Designing a minibinder against ApaG

A surface that mixes exposed hydrophobic side chains with both kinds of charge poses a problem for a binder: it has to cover the greasy parts while giving nearby polar groups partners for the water they lose. The site here, on the Co2+/Mg2+ efflux protein ApaG from Flavobacteriales, is such a surface. All structures and outcomes below are predictions from a structural model, plausible but not verified by experiment.

Target sequence: MTTALNSGIIISVDSRYEEKFSNPIAKLYLFSYGIRIENKNEGAIQLISRYWKITDSNTHEREVKGEGVIGEKPIIKPGESYTYRSSCDFTTDMGKMSGYYVMKNLESGLNFNVEIPEFSLIVPYKLN

Starting minibinder, 93 residues: WREEFLEFLEELVKNGYDAIEALEALSEYSDEFSFDDLRFFIHRLEKLLERIERLYEETGDEEYENAKRIARVILVVIKDLLEEKESSSKSSR

Predicted structure:
């Protein structure tokens, strides 16, 4: 689990290899990751968009940009948390992800970025 | 019911939603899908993928790259399910 505090927002990430949905012969290595976003600010915030930089161990990089997460633009009240899970596929057995969310402070109407801590995605047998 | 499940898959692909939910549903209900159902899903998703590739060529919209990746993940898993069903069917005595 990787945790970071930024702009009054705590982001925690956990990940795992999804062996049952992976197919190494087809060069598909699927991982899932869970994200917890805790709002320590005094005002409500809204998650507006996400940016991911995804780096494969063969040095291929890709970007994913999109509005919201999992089809939602959650509003997180002061002291509350929002949790979601998603997935990332690789053609090799390890890689990494990093990025940021664009958040909106609903009291001020101003947007701000919240960095997502970099985390590695490694098939367990590689860690031996 | 298979048309409804196809709509679910296509919406996930089109909106760039998480593939893991679709894969868990496929795994959970795999015994309820026939060989023909799985082939139907494969055919329709391959047609959707072709359409997404065309739309990317026409617009340059990067959202279509993510949709392509999601469709490919789902297709690999459905094809694996089909192969497992075929092997299980042939290996019974």
């Amino acid at each position: 689990m990787t945790t970071a505090l930024n702009s009054g927002i705590i982001i925690s990430v956990d990940s795992r290899y999804e062996e049952k949905f992976s197919n190494p012969i087809a060069k598909l290595y699927l991982f899932s990751y869970g994200i917890r976003i805790e709002n320590k600010n005094e005002g409500a915030i809204q998650l507006i968009s996400r940016y991911w930089k995804i780096t494969d161990s063969n040095t291929h990089e890709r970007e994913v940009k999109g509005e919201g997460v999992i089809g939602e633009k959650p509003i997180i009240k002061p002291g509350e948390s929002y949790t979601y899970r998603s997935s990332c596929d690789f053609t090799t057995d390890m890689g990494k992800m990093s990025g940021y969310y664009v958040m909106k402070n609903l009291e001020s109407g101003l947007n701000f970025n919240v960095e997502i801590p970099e985390f590695s995605l490694i098939v367990p047998y590689k860690l031996n | 019911w298979r048309e409804e499940f196809l709509e679910f898959l296509e919406e996930l692909v089109k909106n760039g939603y998480d593939a893991i939910e679709a894969l868990e549903a496929l795994s959970e209900y795999s015994d309820e899908f026939s060989f023909d159902d799985l082939r139907f899903f494969i055919h329709r998703l391959e047609k959707l993928l072709e359409r997404i590739e065309r739309l990317y060529e026409e617009t340059g919209d990067e959202e279509y790259e993510n949709a392509k990746r999601i469709a490919r993940v789902i297709l690999v898993v459905i094809k694996d399910l089909l192969e497992e069903k075929e092997s299980s069917s042939k290996s019974s005595r």

Each round makes one binder mutation in the baseline, meaning the best design so far, and only improvements are carried forward.

In round 1, grafting p.Asp18Arg onto the starting design leaves its predicted grip on the target about the same. Binder Asp18, in a loop, lies against target Ser86 and hydrogen bonds to target Ser87. Arginine finds no lasting partner, and the contacts do not explain why that is tolerated.

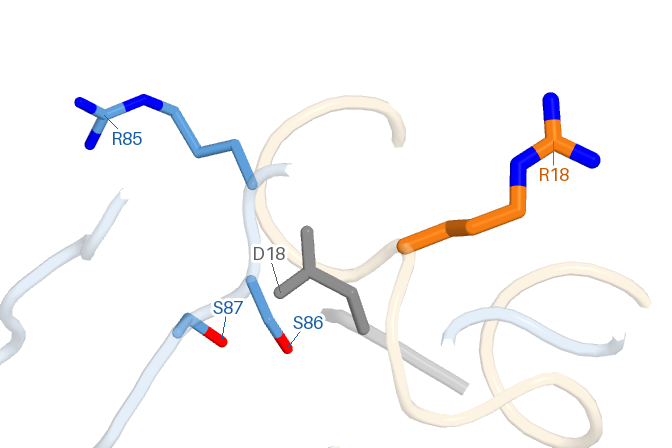
The p.Asp18Arg site, with the old side chain in gray, the new one in orange, and target Arg85, Ser86 and Ser87 in blue. Throughout, dashed lines are the polar contacts of just the one model drawn; the discussion ignores those that don't recur across predictions.

Engineered into the baseline in round 2, p.Ser27Met roughly preserves predicted binding. Serine and methionine both touch target Phe21 from helix 2, so the larger, greasier side chain appears to add little. Serine stays.

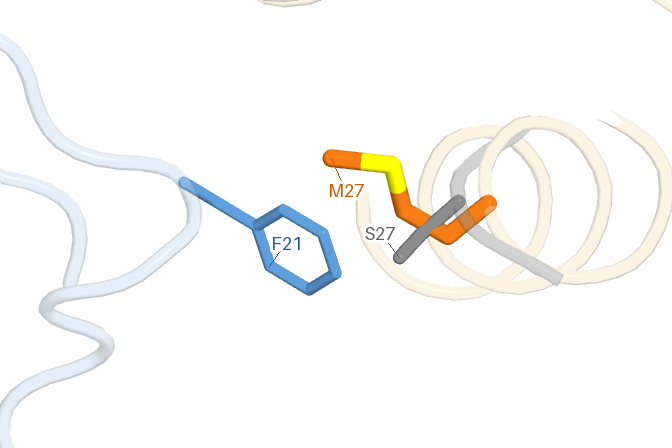
The p.Ser27Met site with target Phe21.

Under p.Arg69Gln in round 3, predicted affinity goes down sharply. Binder Arg69, on helix 4, forms a salt bridge with target Asp89 and hydrogen bonds to its backbone, though it also sits against the like-charged target Arg62. With glutamine the binder cannot be placed reliably, which suggests that this position helps anchor it.

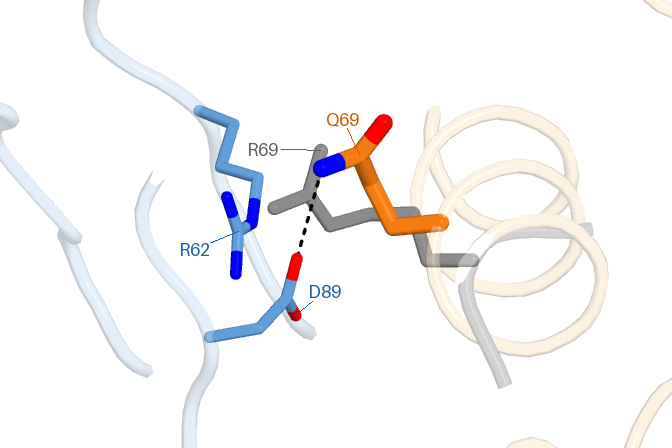
The p.Arg69Gln site with target Arg62 and Asp89.

In round 4, the sequence containing p.Arg69His is predicted to bind far more tightly. Histidine rests against target Arg62 and Asp89 and hydrogen bonds to both, while binder Arg72 gains bonds to the target backbone. Relief of charge repulsion probably helps, but glutamine also removes the charge, so the ring's shape and its placement of donor and acceptor likely matter too. This design becomes the baseline.

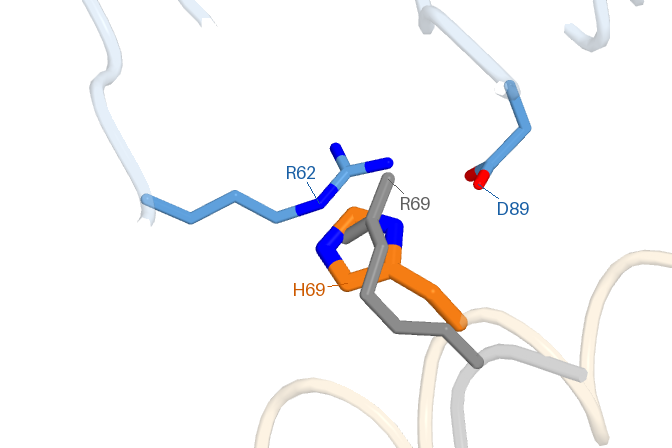
The p.Arg69His site with target Arg62 and Asp89.

When p.Arg72His is modeled in round 5, the complex is destabilized. From helix 4, binder Arg72 hydrogen bonds to the backbone of target Ala26 and Lys27. Histidine only grazes target Ala26 and Leu28, and is probably too short to make those bonds.

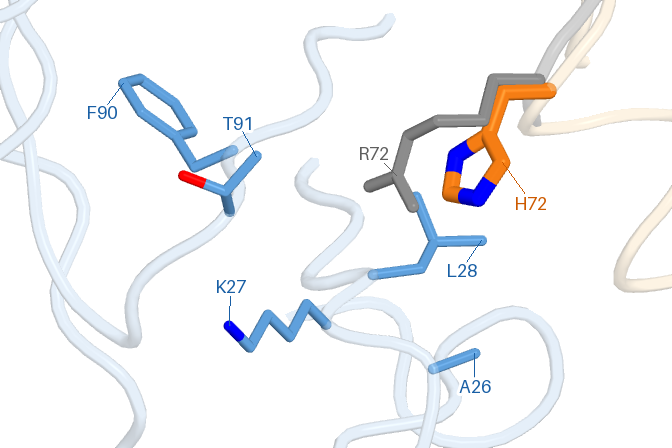
The p.Arg72His site with target Ala26, Lys27 and Leu28.

The modeled complex in round 6 suggests that p.Glu24Ser loosens binding. Binder Glu24, on helix 2, leans on target Phe21, presumably through its methylene groups, whereas serine hardly reaches the ring. A new hydrogen bond from binder Ser27 to target Lys20 does not make up the difference.

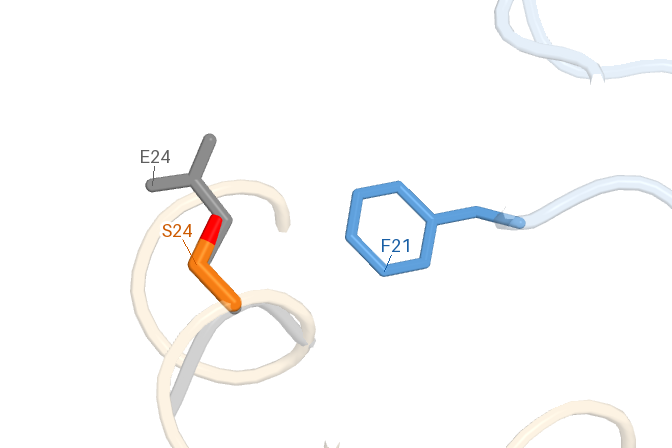
The p.Glu24Ser site with target Phe21.

In round 7, grafting p.Ile20Thr onto the baseline greatly loosens its predicted grip. Binder Ile20, on helix 2, contacts target Glu18 and Phe21. Threonine instead hydrogen bonds to target Ser87, while binder Asp18 loses a bond to that serine and binder Glu24 leaves the target ring. Exchanging nonpolar cover for polar bonds seems a poor trade here.

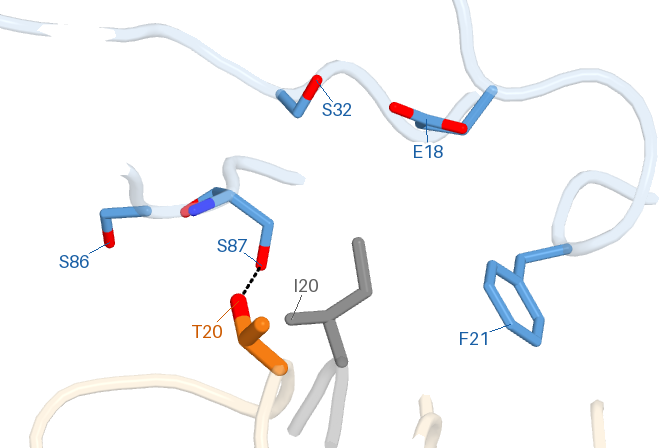
The p.Ile20Thr site with target Glu18, Phe21 and Ser87.

Introduced in round 8, the p.Val73Glu mutation greatly weakens predicted binding. Binder Val73, on helix 4, sits against target Leu30 and Asp89, and the glutamate variant yields no trustworthy bound arrangement. A likely cause is the cost of burying a carboxylate beside a leucine and another acid.

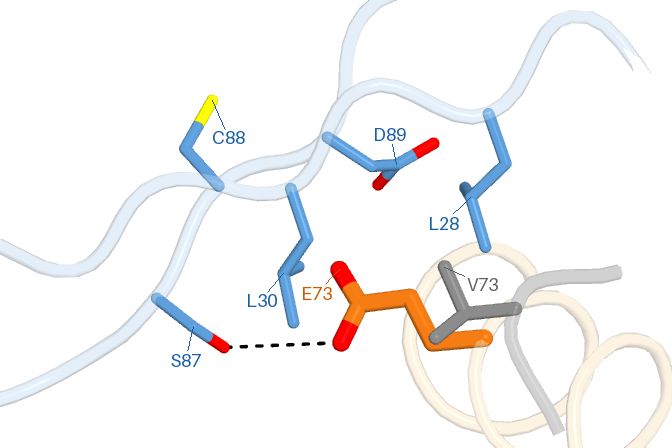
The p.Val73Glu site with target Leu28, Leu30 and Asp89.

Under p.Asn66Ser in round 9, computed affinity goes down. Binder Asn66, on helix 4, rests on target Val64, which the shorter serine only brushes. Binder Val76 also loses touch with target Ala26, so reduced packing may account for the drop.

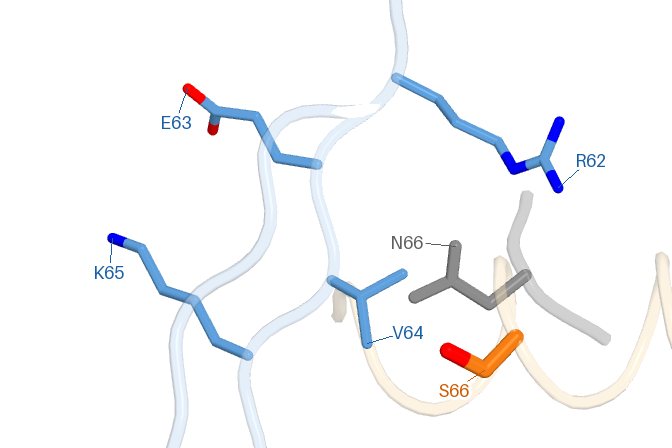
The p.Asn66Ser site with target Val64 and its neighbors.

In round 10, the sequence containing p.Arg72Leu is expected to bind far more loosely. Leucine's side chain cannot donate hydrogen bonds to the backbone of target Ala26 and Lys27, and it makes no stable contact in their place. The position appears to need polar reach more than hydrophobic bulk.

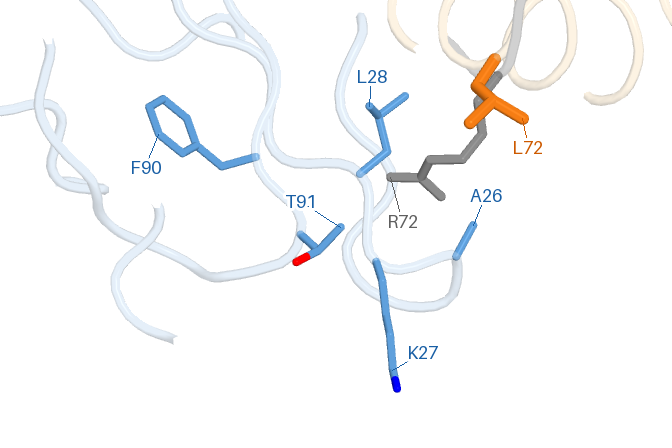
The p.Arg72Leu site with target Ala26, Lys27 and Leu28.

When p.Asp18Asn is modeled in round 11, the complex becomes less stable. Asparagine stays against target Ser86 but trades the bonds with target Ser87 for one to the backbone of target Arg85. Arginine also gives up those bonds, without penalty on the earlier baseline, so their loss alone is not a full explanation.

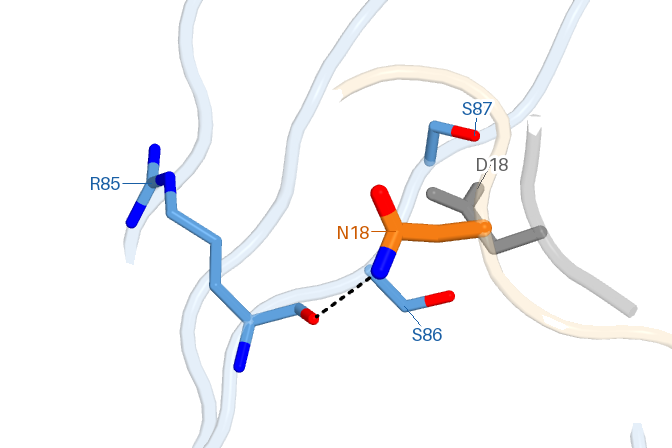
The p.Asp18Asn site with target Arg85, Ser86 and Ser87.

The round 12 model suggests that p.Glu24Arg weakens binding relative to the baseline. Despite its length, arginine only skims target Phe21, as serine does. Both results point to the value of glutamate's fit against the ring.

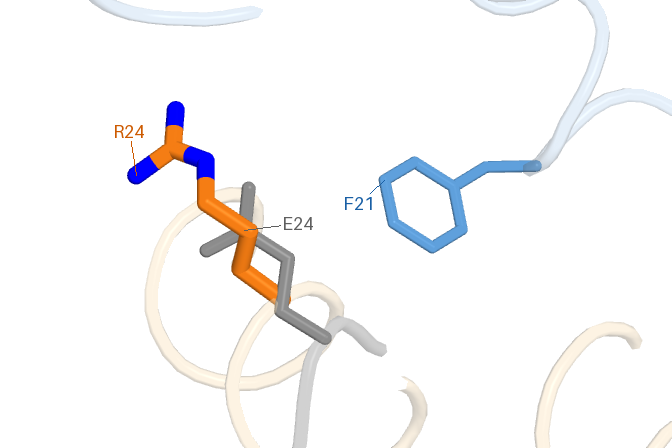
The p.Glu24Arg site with target Phe21.

In round 13, grafting p.Glu65Asp onto the baseline leaves its predicted grip essentially unchanged. Binder Glu65, on helix 4, has only glancing contact with target His60 and Arg62, and aspartate just reaches the latter. Shortening this peripheral acid seems to matter little, and the mutation is not kept.

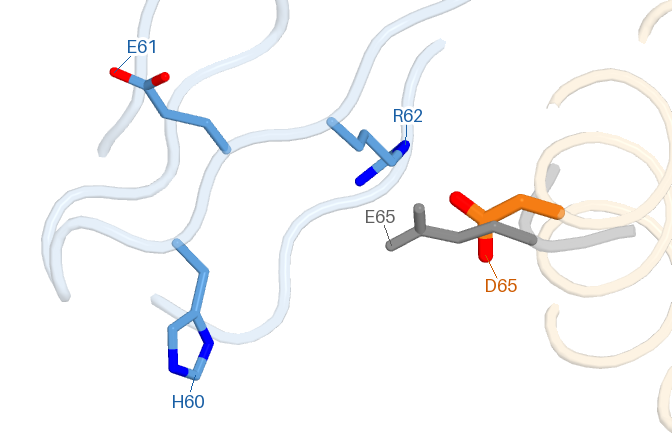
The p.Glu65Asp site with target His60 and Arg62.

Engineered into the baseline in round 14, p.Arg72Tyr loosens predicted binding. Tyrosine keeps the hydrogen bond to the backbone of target Ala26 but misses target Lys27. Its hydroxyl apparently replaces only part of what arginine's branched guanidinium group offers.

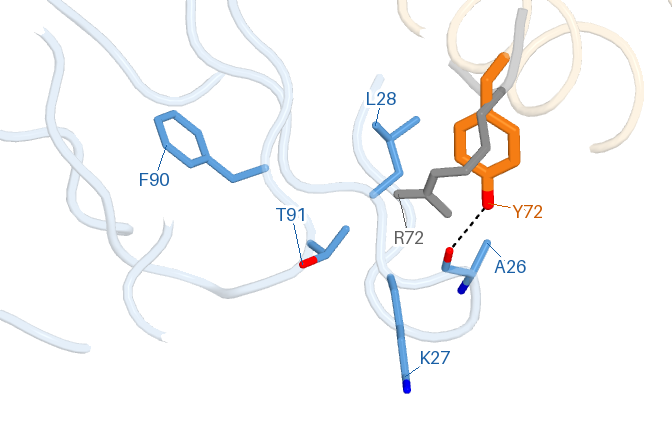
The p.Arg72Tyr site with target Ala26, Lys27 and Leu28.

Under p.Ile20Leu in round 15, predicted affinity goes up. Leucine leaves target Glu18 but stays on target Phe21, and binder Ser27 regains a contact with that ring lost in round 4. Unlike threonine, leucine keeps the position nonpolar, and its different branching may let helix 2 settle better. It joins His69 in the baseline.

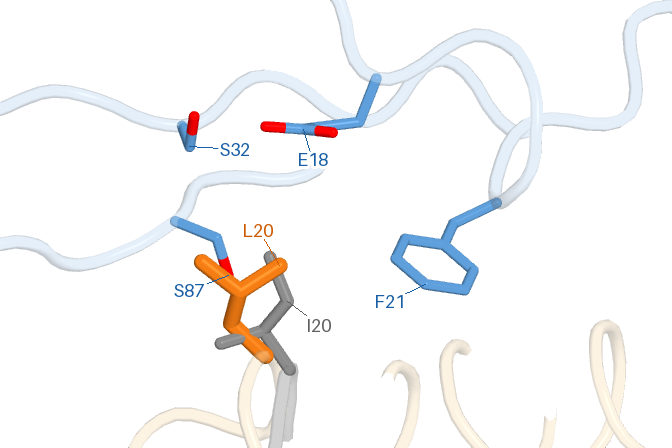
The p.Ile20Leu site with target Glu18 and Phe21.

In round 16, the sequence containing p.Glu65Asn is predicted to bind more tightly. Asparagine makes only faint contact with target Arg62, much as aspartate does, so the contacts do not explain the gain. The mutation is carried forward.

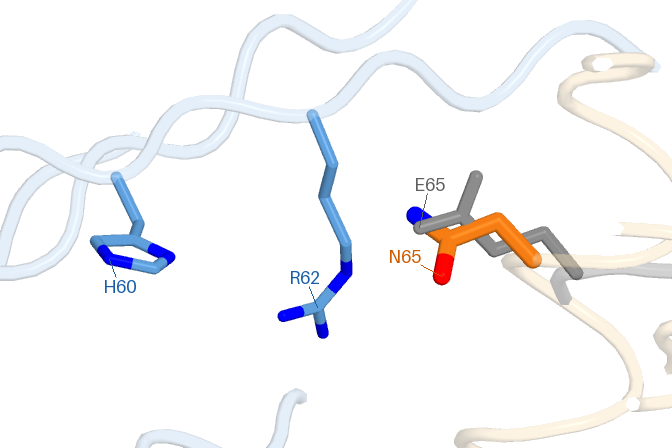
The p.Glu65Asn site with target His60 and Arg62.

When p.Glu62Arg is modeled in round 17, the complex is destabilized. Binder Glu62 scarcely meets target Glu63, whereas arginine lies against it and forms a salt bridge. That looks favorable, which leaves the loss unexplained. Glutamate stays.

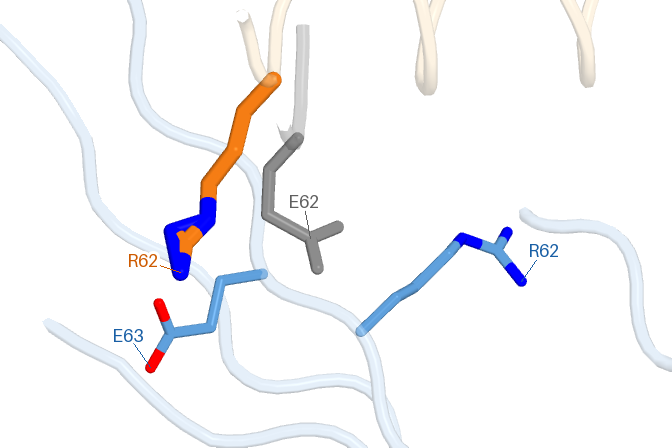
The binder's p.Glu62Arg site with target Arg62 and Glu63.

The best design overall combines p.Ile20Leu, p.Glu65Asn and p.Arg69His. It has a confidently modeled interface and is predicted to bind far better than the starting design.

Final sequence: WREEFLEFLEELVKNGYDALEALEALSEYSDEFSFDDLRFFIHRLEKLLERIERLYEETGDEEYNNAKHIARVILVVIKDLLEEKESSSKSSR

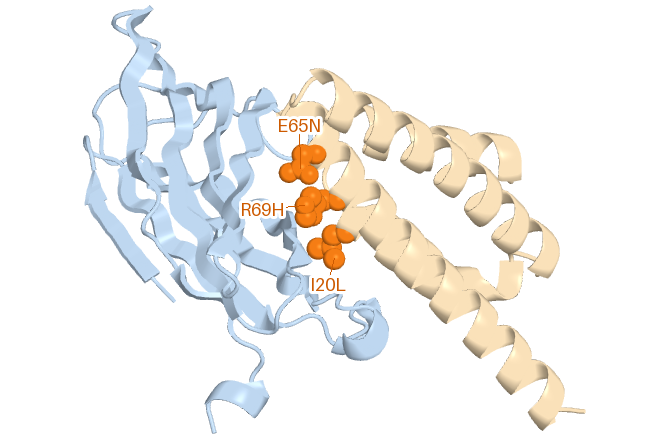
The whole final complex, with the target in pale blue, the binder in pale orange and the side chains that differ from the start as orange spheres.

The predictions favor a binder that surrounds target Phe21 with close packing, here from Leu20, Leu23, Glu24 and Ser27 on helix 2 and Val77 on helix 4. They favor histidine at binder position 69, bridging target Arg62 and Asp89, and arginine at 72, reaching the backbone of target Ala26 and Lys27. A compact nonpolar valine suits binder position 73, against target Leu30. Toward the edges, the preferred binder residues are Asp18, beside target Ser86 and Ser87, along with Asn65 and Asn66. Binder Val76 covers target Asn23, Ala26 and Leu28, and binder Asp80 hydrogen bonds to target Asn23, though neither is varied here, nor are binder Leu23 and Val77.

On the binder, the predictions most strongly disfavor threonine at 20, glutamine at 69, leucine at 72 and glutamate at 73. They also argue against loosening the packing at 24 or 66, and against assuming that a new hydrogen bond or salt bridge is an improvement in itself.